Q: The target is elongation factor 1-beta from Haloarcula marismortui: MGKVAAKIKVMPESPEVDLDDLQERLEGVLPEGTKINGFEREDVAFGLVALTPTVIVPDDTGGTEAVEEAFANVDDVESVSIESTGRL

The starting antibody Fv, numbered sequentially along each chain, is: VH: EVQLVQSGAEVKKPGSSVKVSCKASGGTSSLYALSWVRQAPGQGLEWMGGIVNFYGQANYAQKFQGRVTITADESTSTAYMELSSLRSEDTAVYYCARLPLTKSDDSDNPVSWGQGTLVTVSS VL: NFMLTQPHSVSESPGKTVTISCTRSSGSIGNNFVYWYQQRPGSAPTTVIYRNDKRQSGVPDRFSGSIDSSSNSASLTISGLKTEDEADYYCQSDDASQRLGVFGGGTKLTVL

In silico complex, binder last:
Amino acid sequence: MGKVAAKIKVMPESPEVDLDDLQERLEGVLPEGTKINGFEREDVAFGLVALTPTVIVPDDTGGTEAVEEAFANVDDVESVSIESTGRL
Amino acid sequence: EVQLVQSGAEVKKPGSSVKVSCKASGGTSSLYALSWVRQAPGQGLEWMGGIVNFYGQANYAQKFQGRVTITADESTSTAYMELSSLRSEDTAVYYCARLPLTKSDDSDNPVSWGQGTLVTVSS
Amino acid sequence: NFMLTQPHSVSESPGKTVTISCTRSSGSIGNNFVYWYQQRPGSAPTTVIYRNDKRQSGVPDRFSGSIDSSSNSASLTISGLKTEDEADYYCQSDDASQRLGVFGGGTKLTVL
């Protein structure tokens, strides 16, 4: 049973969003059987910072859809998009 | 590719205001940053201000604070820059420049520039 | 606020290589992405390099961008110079703490 690593870009709603808090809230909504293996931060424009966790999901569960939905429902999240995927 | 089309050239008197538009077409990105940049005759590029479309608060260079207003109308895919209390030294070509913030059709052309709008301030 | 300093002009012969520098006056050059724009006389700018070192679509691979933390600068390098490369070149970065854009003063490239 293999695993998939996905980098999922999370765009905050504004530059005022506390990224440490957002990071904790993203960790708190992970579906069962998934985990986060680190976060990247990227200054994208005018103080706005995108937060990109690397998420590990089981290969046999249909990929990252549940994680994307969970992240999209977190407060202060403007968008969620897949940046890359890779089989482990 | 996103195409940015700006409003036409304007001739203005000192003390008046000008509002330049920048309409986007052809792109599918829903999240972007947009800057207004001007260039006086024989001079370099000067950043005036910018906005990120989804939270609406504009940022302005100190030189223009209090005279410039940048807005966006998402229903028409059009951004605006209004400069008030015009002086002769405001004579310049005004550009909009757009940076997509998410992976999309725009990823191969990550910064697009409008064609420029000449604003001439003379009595 | 910081400044981005570029040489006023550079020149080189066709077929040779030129490098245009962009030095950040305070804070690390690596803190914020650097963009490079080309402007031919009478034309709007166009983008050459985005996010430090990525070429915009349609830009020849003889154009490259790099960051040098030791000199606190970014560089645009153009190899195999052609006469059509003659233009003004601007670097741009953000001052994230002030939420402002910052442009370099521009460099006129002459291809002799």

A: All structures and outcomes here are a model's predictions, plausible but unverified by measurement.

Q: After heavy Ile51Met and light Arg99Phe, does the antibody bind more or less avidly?

A: Far less avidly, by prediction. Light Arg99 lies against target Pro15 and Phe46 and forms a salt bridge with Glu16, while heavy Ile51 only grazes target Phe46. Phenylalanine cannot keep that bridge, a plausible cost, but the mutant cannot be placed reliably, so the cause is uncertain.

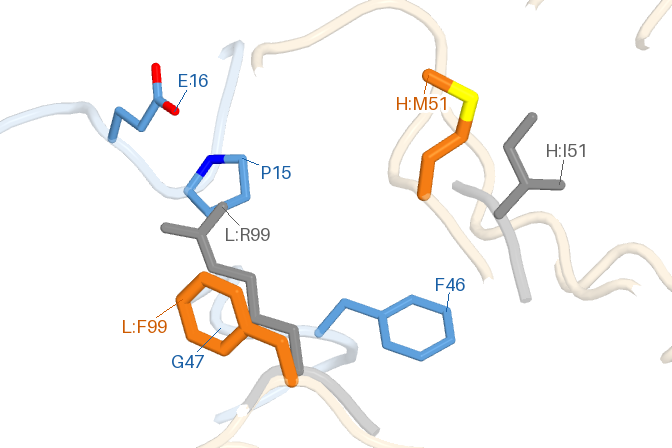
Light Arg99Phe and heavy Ile51Met, old side chains gray and new orange, with target Pro15, Glu16 and Phe46 in blue. In every panel, a dashed line is a polar contact in that particular model; the discussion ignores those that don't recur across predictions.

Q: Do heavy Gln57Lys, Lys103Pro and Asp105Glu with light Phe33Tyr make it bind better?

A: No, predicted binding stays about the same. Heavy Pro103 trades a hydrogen bond to target Glu83's backbone for packing against Ser81 and Glu83. Light Tyr33 adds a hydrogen bond to target Glu42, but light Asp94 now sits near the similarly charged target Asp43. Heavy Lys57 and Glu105 make no lasting contact.

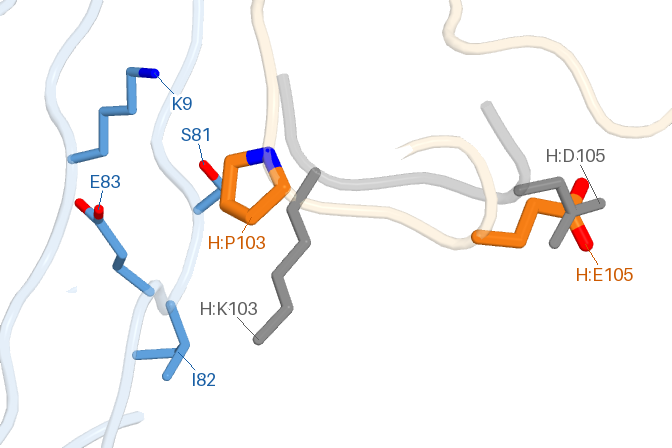
Heavy Lys103Pro and Asp105Glu, with target Lys9, Ser81 and Glu83.

Q: Could heavy Ala33Met, Leu101Val and Lys103Asn with light Ala96His weaken the interaction?

A: Yes, a large weakening is predicted, with no dependable binding arrangement. Heavy Ala33 sits against target Phe46, where methionine may not fit. Heavy Leu101 and Lys103 contact target Lys9, Val44 and Glu83, and light Ala96 skims target Asp43, so any of the mutations could contribute.

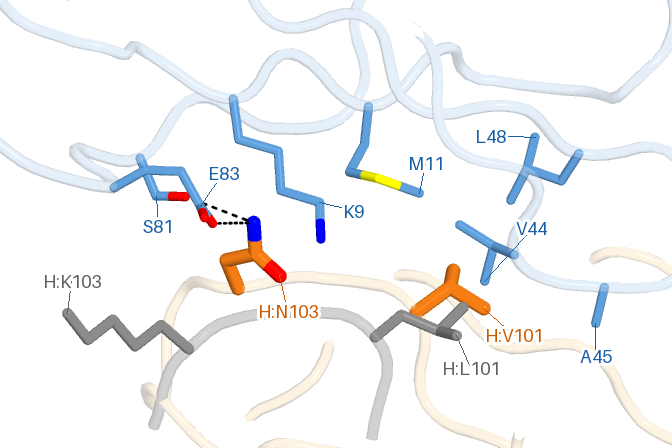
Heavy Leu101Val and Lys103Asn, with target Lys9, Val44 and Glu83.

Q: With heavy Tyr55Phe and light Phe33Tyr, is binding tighter or looser?

A: Looser, the model suggests, so the start remains the working design. Heavy Phe55 keeps target Ser14 and Pro15 but loses Leu48. Light Tyr33 hydrogen-bonds to target Glu42, while light Arg51 loses its salt bridge there. Either loss might outweigh the new bond.

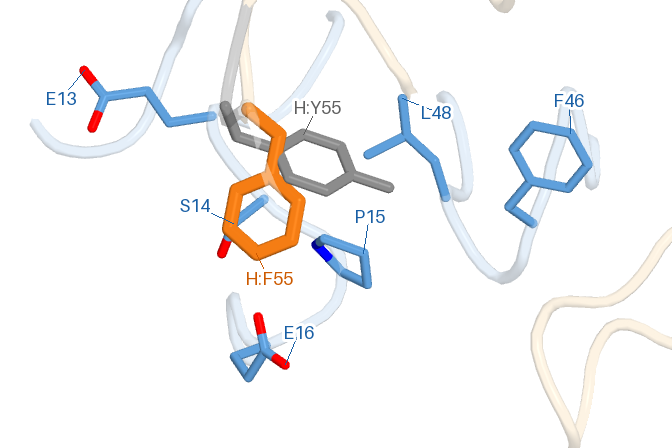
Heavy Tyr55Phe, with target Ser14, Pro15 and Leu48.

Q: Do heavy Tyr55Ile and light Ala96Ser improve binding?

A: Yes, predicted binding goes up, and this becomes the working design. Heavy Ile55 covers target Ser14, Pro15 and Leu48 as tyrosine does, so a ring seems unnecessary. Light Ser96 turns a glancing contact with target Asp43 into a hydrogen bond. Heavy Val52 and Lys103 also settle against target Phe46 and Glu83, respectively. Neither mutation can be credited alone.

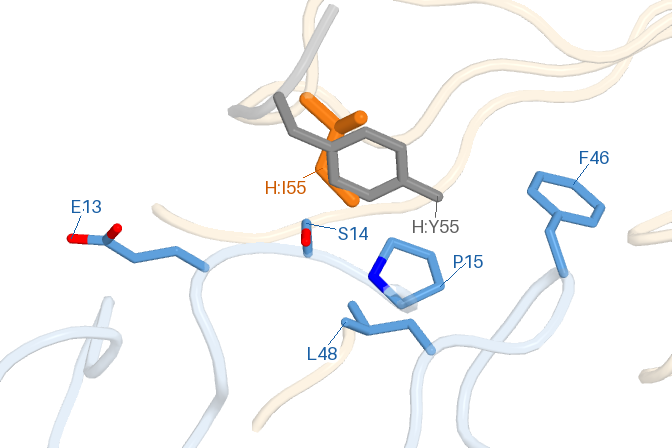
Heavy Tyr55Ile, with target Ser14, Pro15, Phe46 and Leu48.

Q: Might heavy Ile55Ala and Lys103Pro loosen the complex?

A: Yes, it is expected to be far weaker. Heavy Ala55 loses isoleucine's packing, and heavy Pro103 gives up target Glu83. The binder shifts: heavy Ser30 gains a hydrogen bond to target Glu78, but heavy Leu31 and Phe54 both leave target Met11. That lost nonpolar contact may add to the cost.

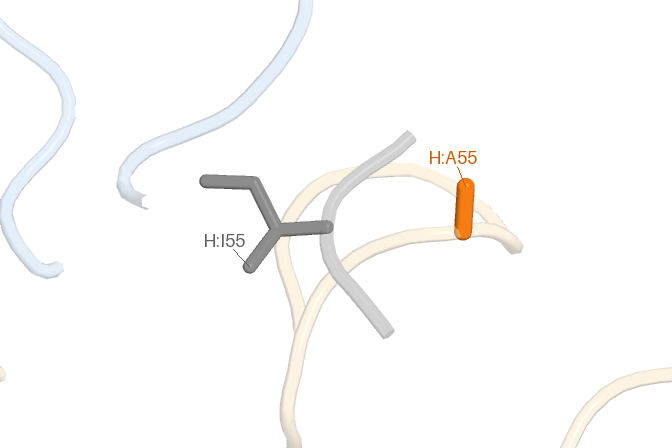
Heavy Ile55Ala, with the old binder laid onto the new pose and no target residue close enough to draw.

Q: After heavy Ser30Arg, Val52Ile and Ile55Ala with light Phe33Tyr, is binding stronger or weaker?

A: Apparently neither; modelled binding looks unchanged. Heavy Ala55 retains only target Ser14, and heavy Lys103 loses its hydrogen bond. Meanwhile heavy Arg30 forms a salt bridge with target Glu78, heavy Ile52 reaches target Leu48, and light Tyr33 hydrogen-bonds to target Glu42. These gains may offset the losses; the working design stays.

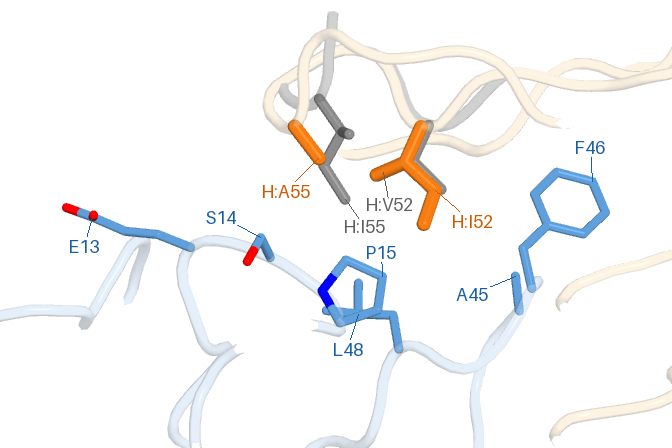
Heavy Ile55Ala and Val52Ile, with target Ser14, Pro15, Phe46 and Leu48.

Q: Does pairing heavy Leu31Asn with Val52Ile help?

A: No, computed binding is about level, so neither is kept. Heavy Asn31 exchanges packing against target Met11 for a hydrogen bond to Ser79. The larger heavy Ile52 extends from target Phe46 to Ala45 and Leu48. However, light Asn32 loses a hydrogen bond to target Asp43, perhaps helping to cancel the gains.

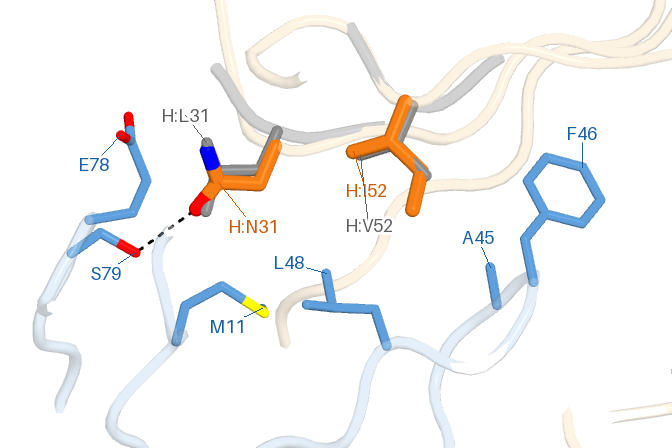
Heavy Val52Ile and Leu31Asn, with target Met11, Ala45, Phe46, Leu48 and Ser79.

Q: Could heavy Leu101Trp and light Leu100Val weaken binding?

A: Yes, severely, according to the model, which finds no trustworthy pose. Heavy Leu101 rests on target Val44 and hydrogen-bonds through its backbone to target Lys9; bulky tryptophan may disrupt that fit. Light Leu100 only brushes target Phe46, though shortening it could matter too.

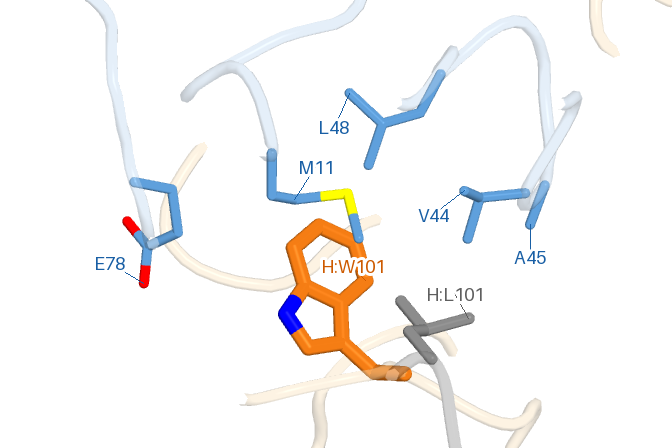
Heavy Leu101Trp, with target Met11, Val44 and Leu48.

Q: After heavy Leu31Asn, Val52Ile and Thr102Ile with light Phe33Tyr, does it bind more or less avidly?

A: More avidly, by prediction, and all four enter the working design. Heavy Asn31 again bonds to target Ser79, and heavy Ile52 spans target Ala45, Phe46 and Leu48. That pair alone is neutral, which points to the added mutations or the combination. Light Tyr33 adds its hydrogen bond to target Glu42, though earlier rounds containing it show no gain. Heavy Ile102, like threonine, merely skims target Lys9, Met11 and Ser81, so contacts leave its role unexplained.

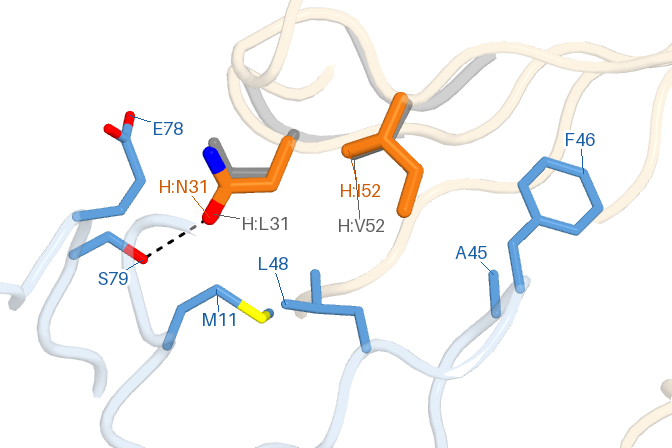
Heavy Val52Ile and Leu31Asn, with target Ala45, Phe46, Leu48 and Ser79.

Q: Do light Tyr33Lys and Ser96Tyr make it bind better?

A: No, it is predicted to bind worse. Light Lys33 loses the ring's packing and hydrogen bond with target Glu42, despite its complementary charge. Light Tyr96 replaces serine's hydrogen bond with packing against target Asp43, Gly47 and Val49, and light Asp94 loses its bond to target Phe46's backbone. The extra packing apparently cannot repay those losses.

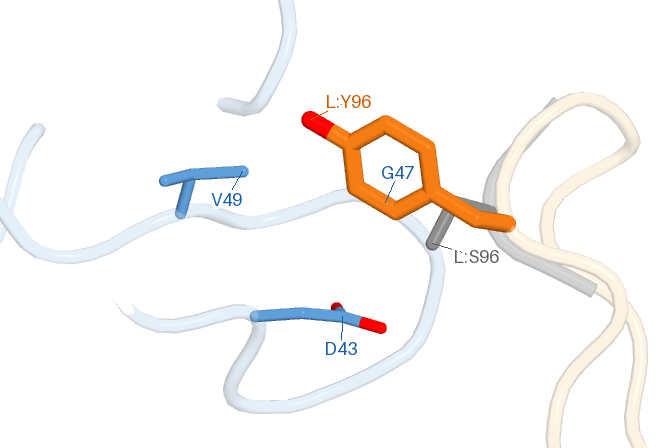
Light Ser96Tyr, with target Asp43, Gly47 and Val49.

Q: Could heavy Asn31Gly and Phe54Tyr weaken the interaction?

A: Unlikely; it is expected to stay similar, and the working design stands. Heavy Gly31 loses target Ser79. Heavy Tyr54 gains a hydrogen bond to target Pro12's backbone but leaves Met11 and Leu48. Heavy Ile52 and Ile55 shed some packing, while heavy Leu101 picks up target Met11 and heavy Lys103 engages target Glu83, possibly compensating.

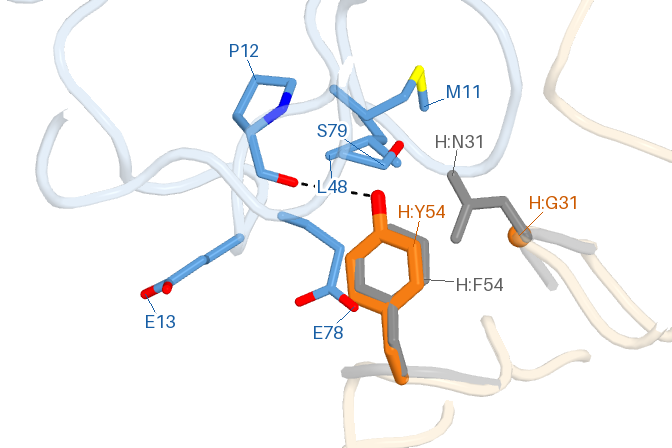
Heavy Phe54Tyr and Asn31Gly, with target Met11, Pro12, Leu48 and Ser79.

Q: With light Leu100Tyr and Gly101Leu, is binding tighter or looser?

A: Far looser in the prediction, with no reliable placement. Both original residues only just reach target Phe46. Larger side chains may crowd it, or losing glycine may distort the binder's loop; the contacts cannot settle this.

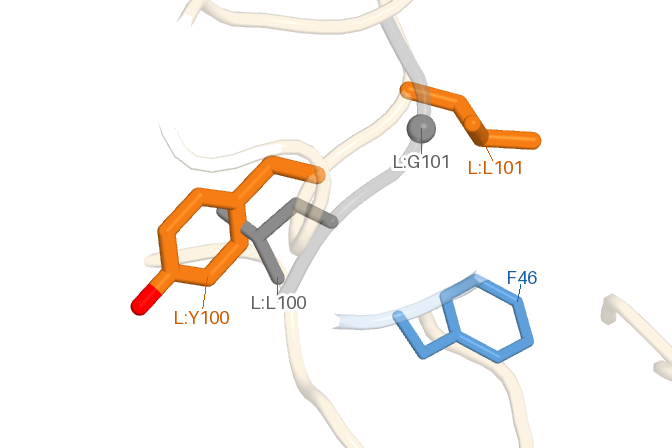
Light Gly101Leu and Leu100Tyr, with target Phe46.

Q: Do heavy Leu99Val and light Arg51Lys improve binding?

A: Yes, predicted binding rises slightly, and both are kept. Heavy Val99 gives up a faint contact with target Val44. Light Lys51 preserves the salt bridge to target Glu42 but sits near the positive target Lys9. These contacts do not explain the small gain.

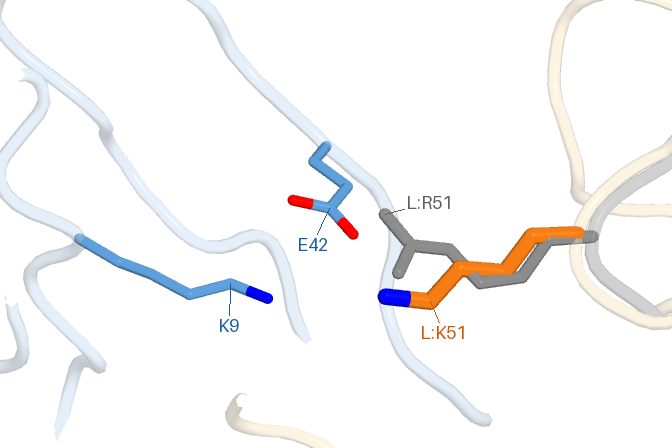
Light Arg51Lys, with target Lys9 and Glu42.

Q: Which design is best overall?

A: The one carrying heavy Leu31Asn, Val52Ile, Tyr55Ile, Leu99Val and Thr102Ile with light Phe33Tyr, Arg51Lys and Ala96Ser, predicted to bind far better than the start: VH: EVQLVQSGAEVKKPGSSVKVSCKASGGTSSNYALSWVRQAPGQGLEWMGGIINFIGQANYAQKFQGRVTITADESTSTAYMELSSLRSEDTAVYYCARVPLIKSDDSDNPVSWGQGTLVTVSS VL: NFMLTQPHSVSESPGKTVTISCTRSSGSIGNNYVYWYQQRPGSAPTTVIYKNDKRQSGVPDRFSGSIDSSSNSASLTISGLKTEDEADYYCQSDDSSQRLGVFGGGTKLTVL

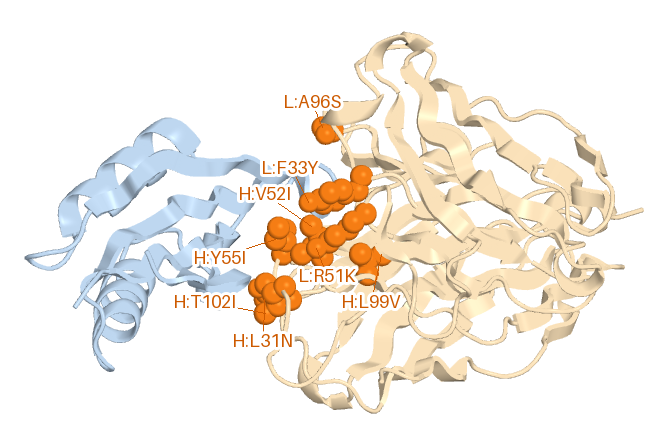
The final complex, target pale blue and binder pale orange, with side chains that differ from the start as orange spheres.

Q: What does this target want from a binder?

A: The predictions favor nonpolar packing around target Phe46 and Leu48: small heavy Ala33, aromatic heavy Trp47 and Phe54, and branched heavy Ile52 and Ile55. Heavy Leu101 covers target Val44 while its backbone bonds to target Lys9.

They also favor polar partners for the target's acids: light Arg99 for Glu16, light Tyr33 and a positive light residue 51 for Glu42, and small light Ser96 for Asp43. Light Asp94 bonds to target Phe46's backbone, while heavy Asn31's bond to target Ser79 appears dispensable.

They disfavor variants that add bulk at heavy 33 or 101 or light 96, 100 or 101, replace light Arg99, remove the ring at light 33, or shrink heavy 55 to alanine without compensating contacts. Because these mutations all come in combinations, each warning is an inference.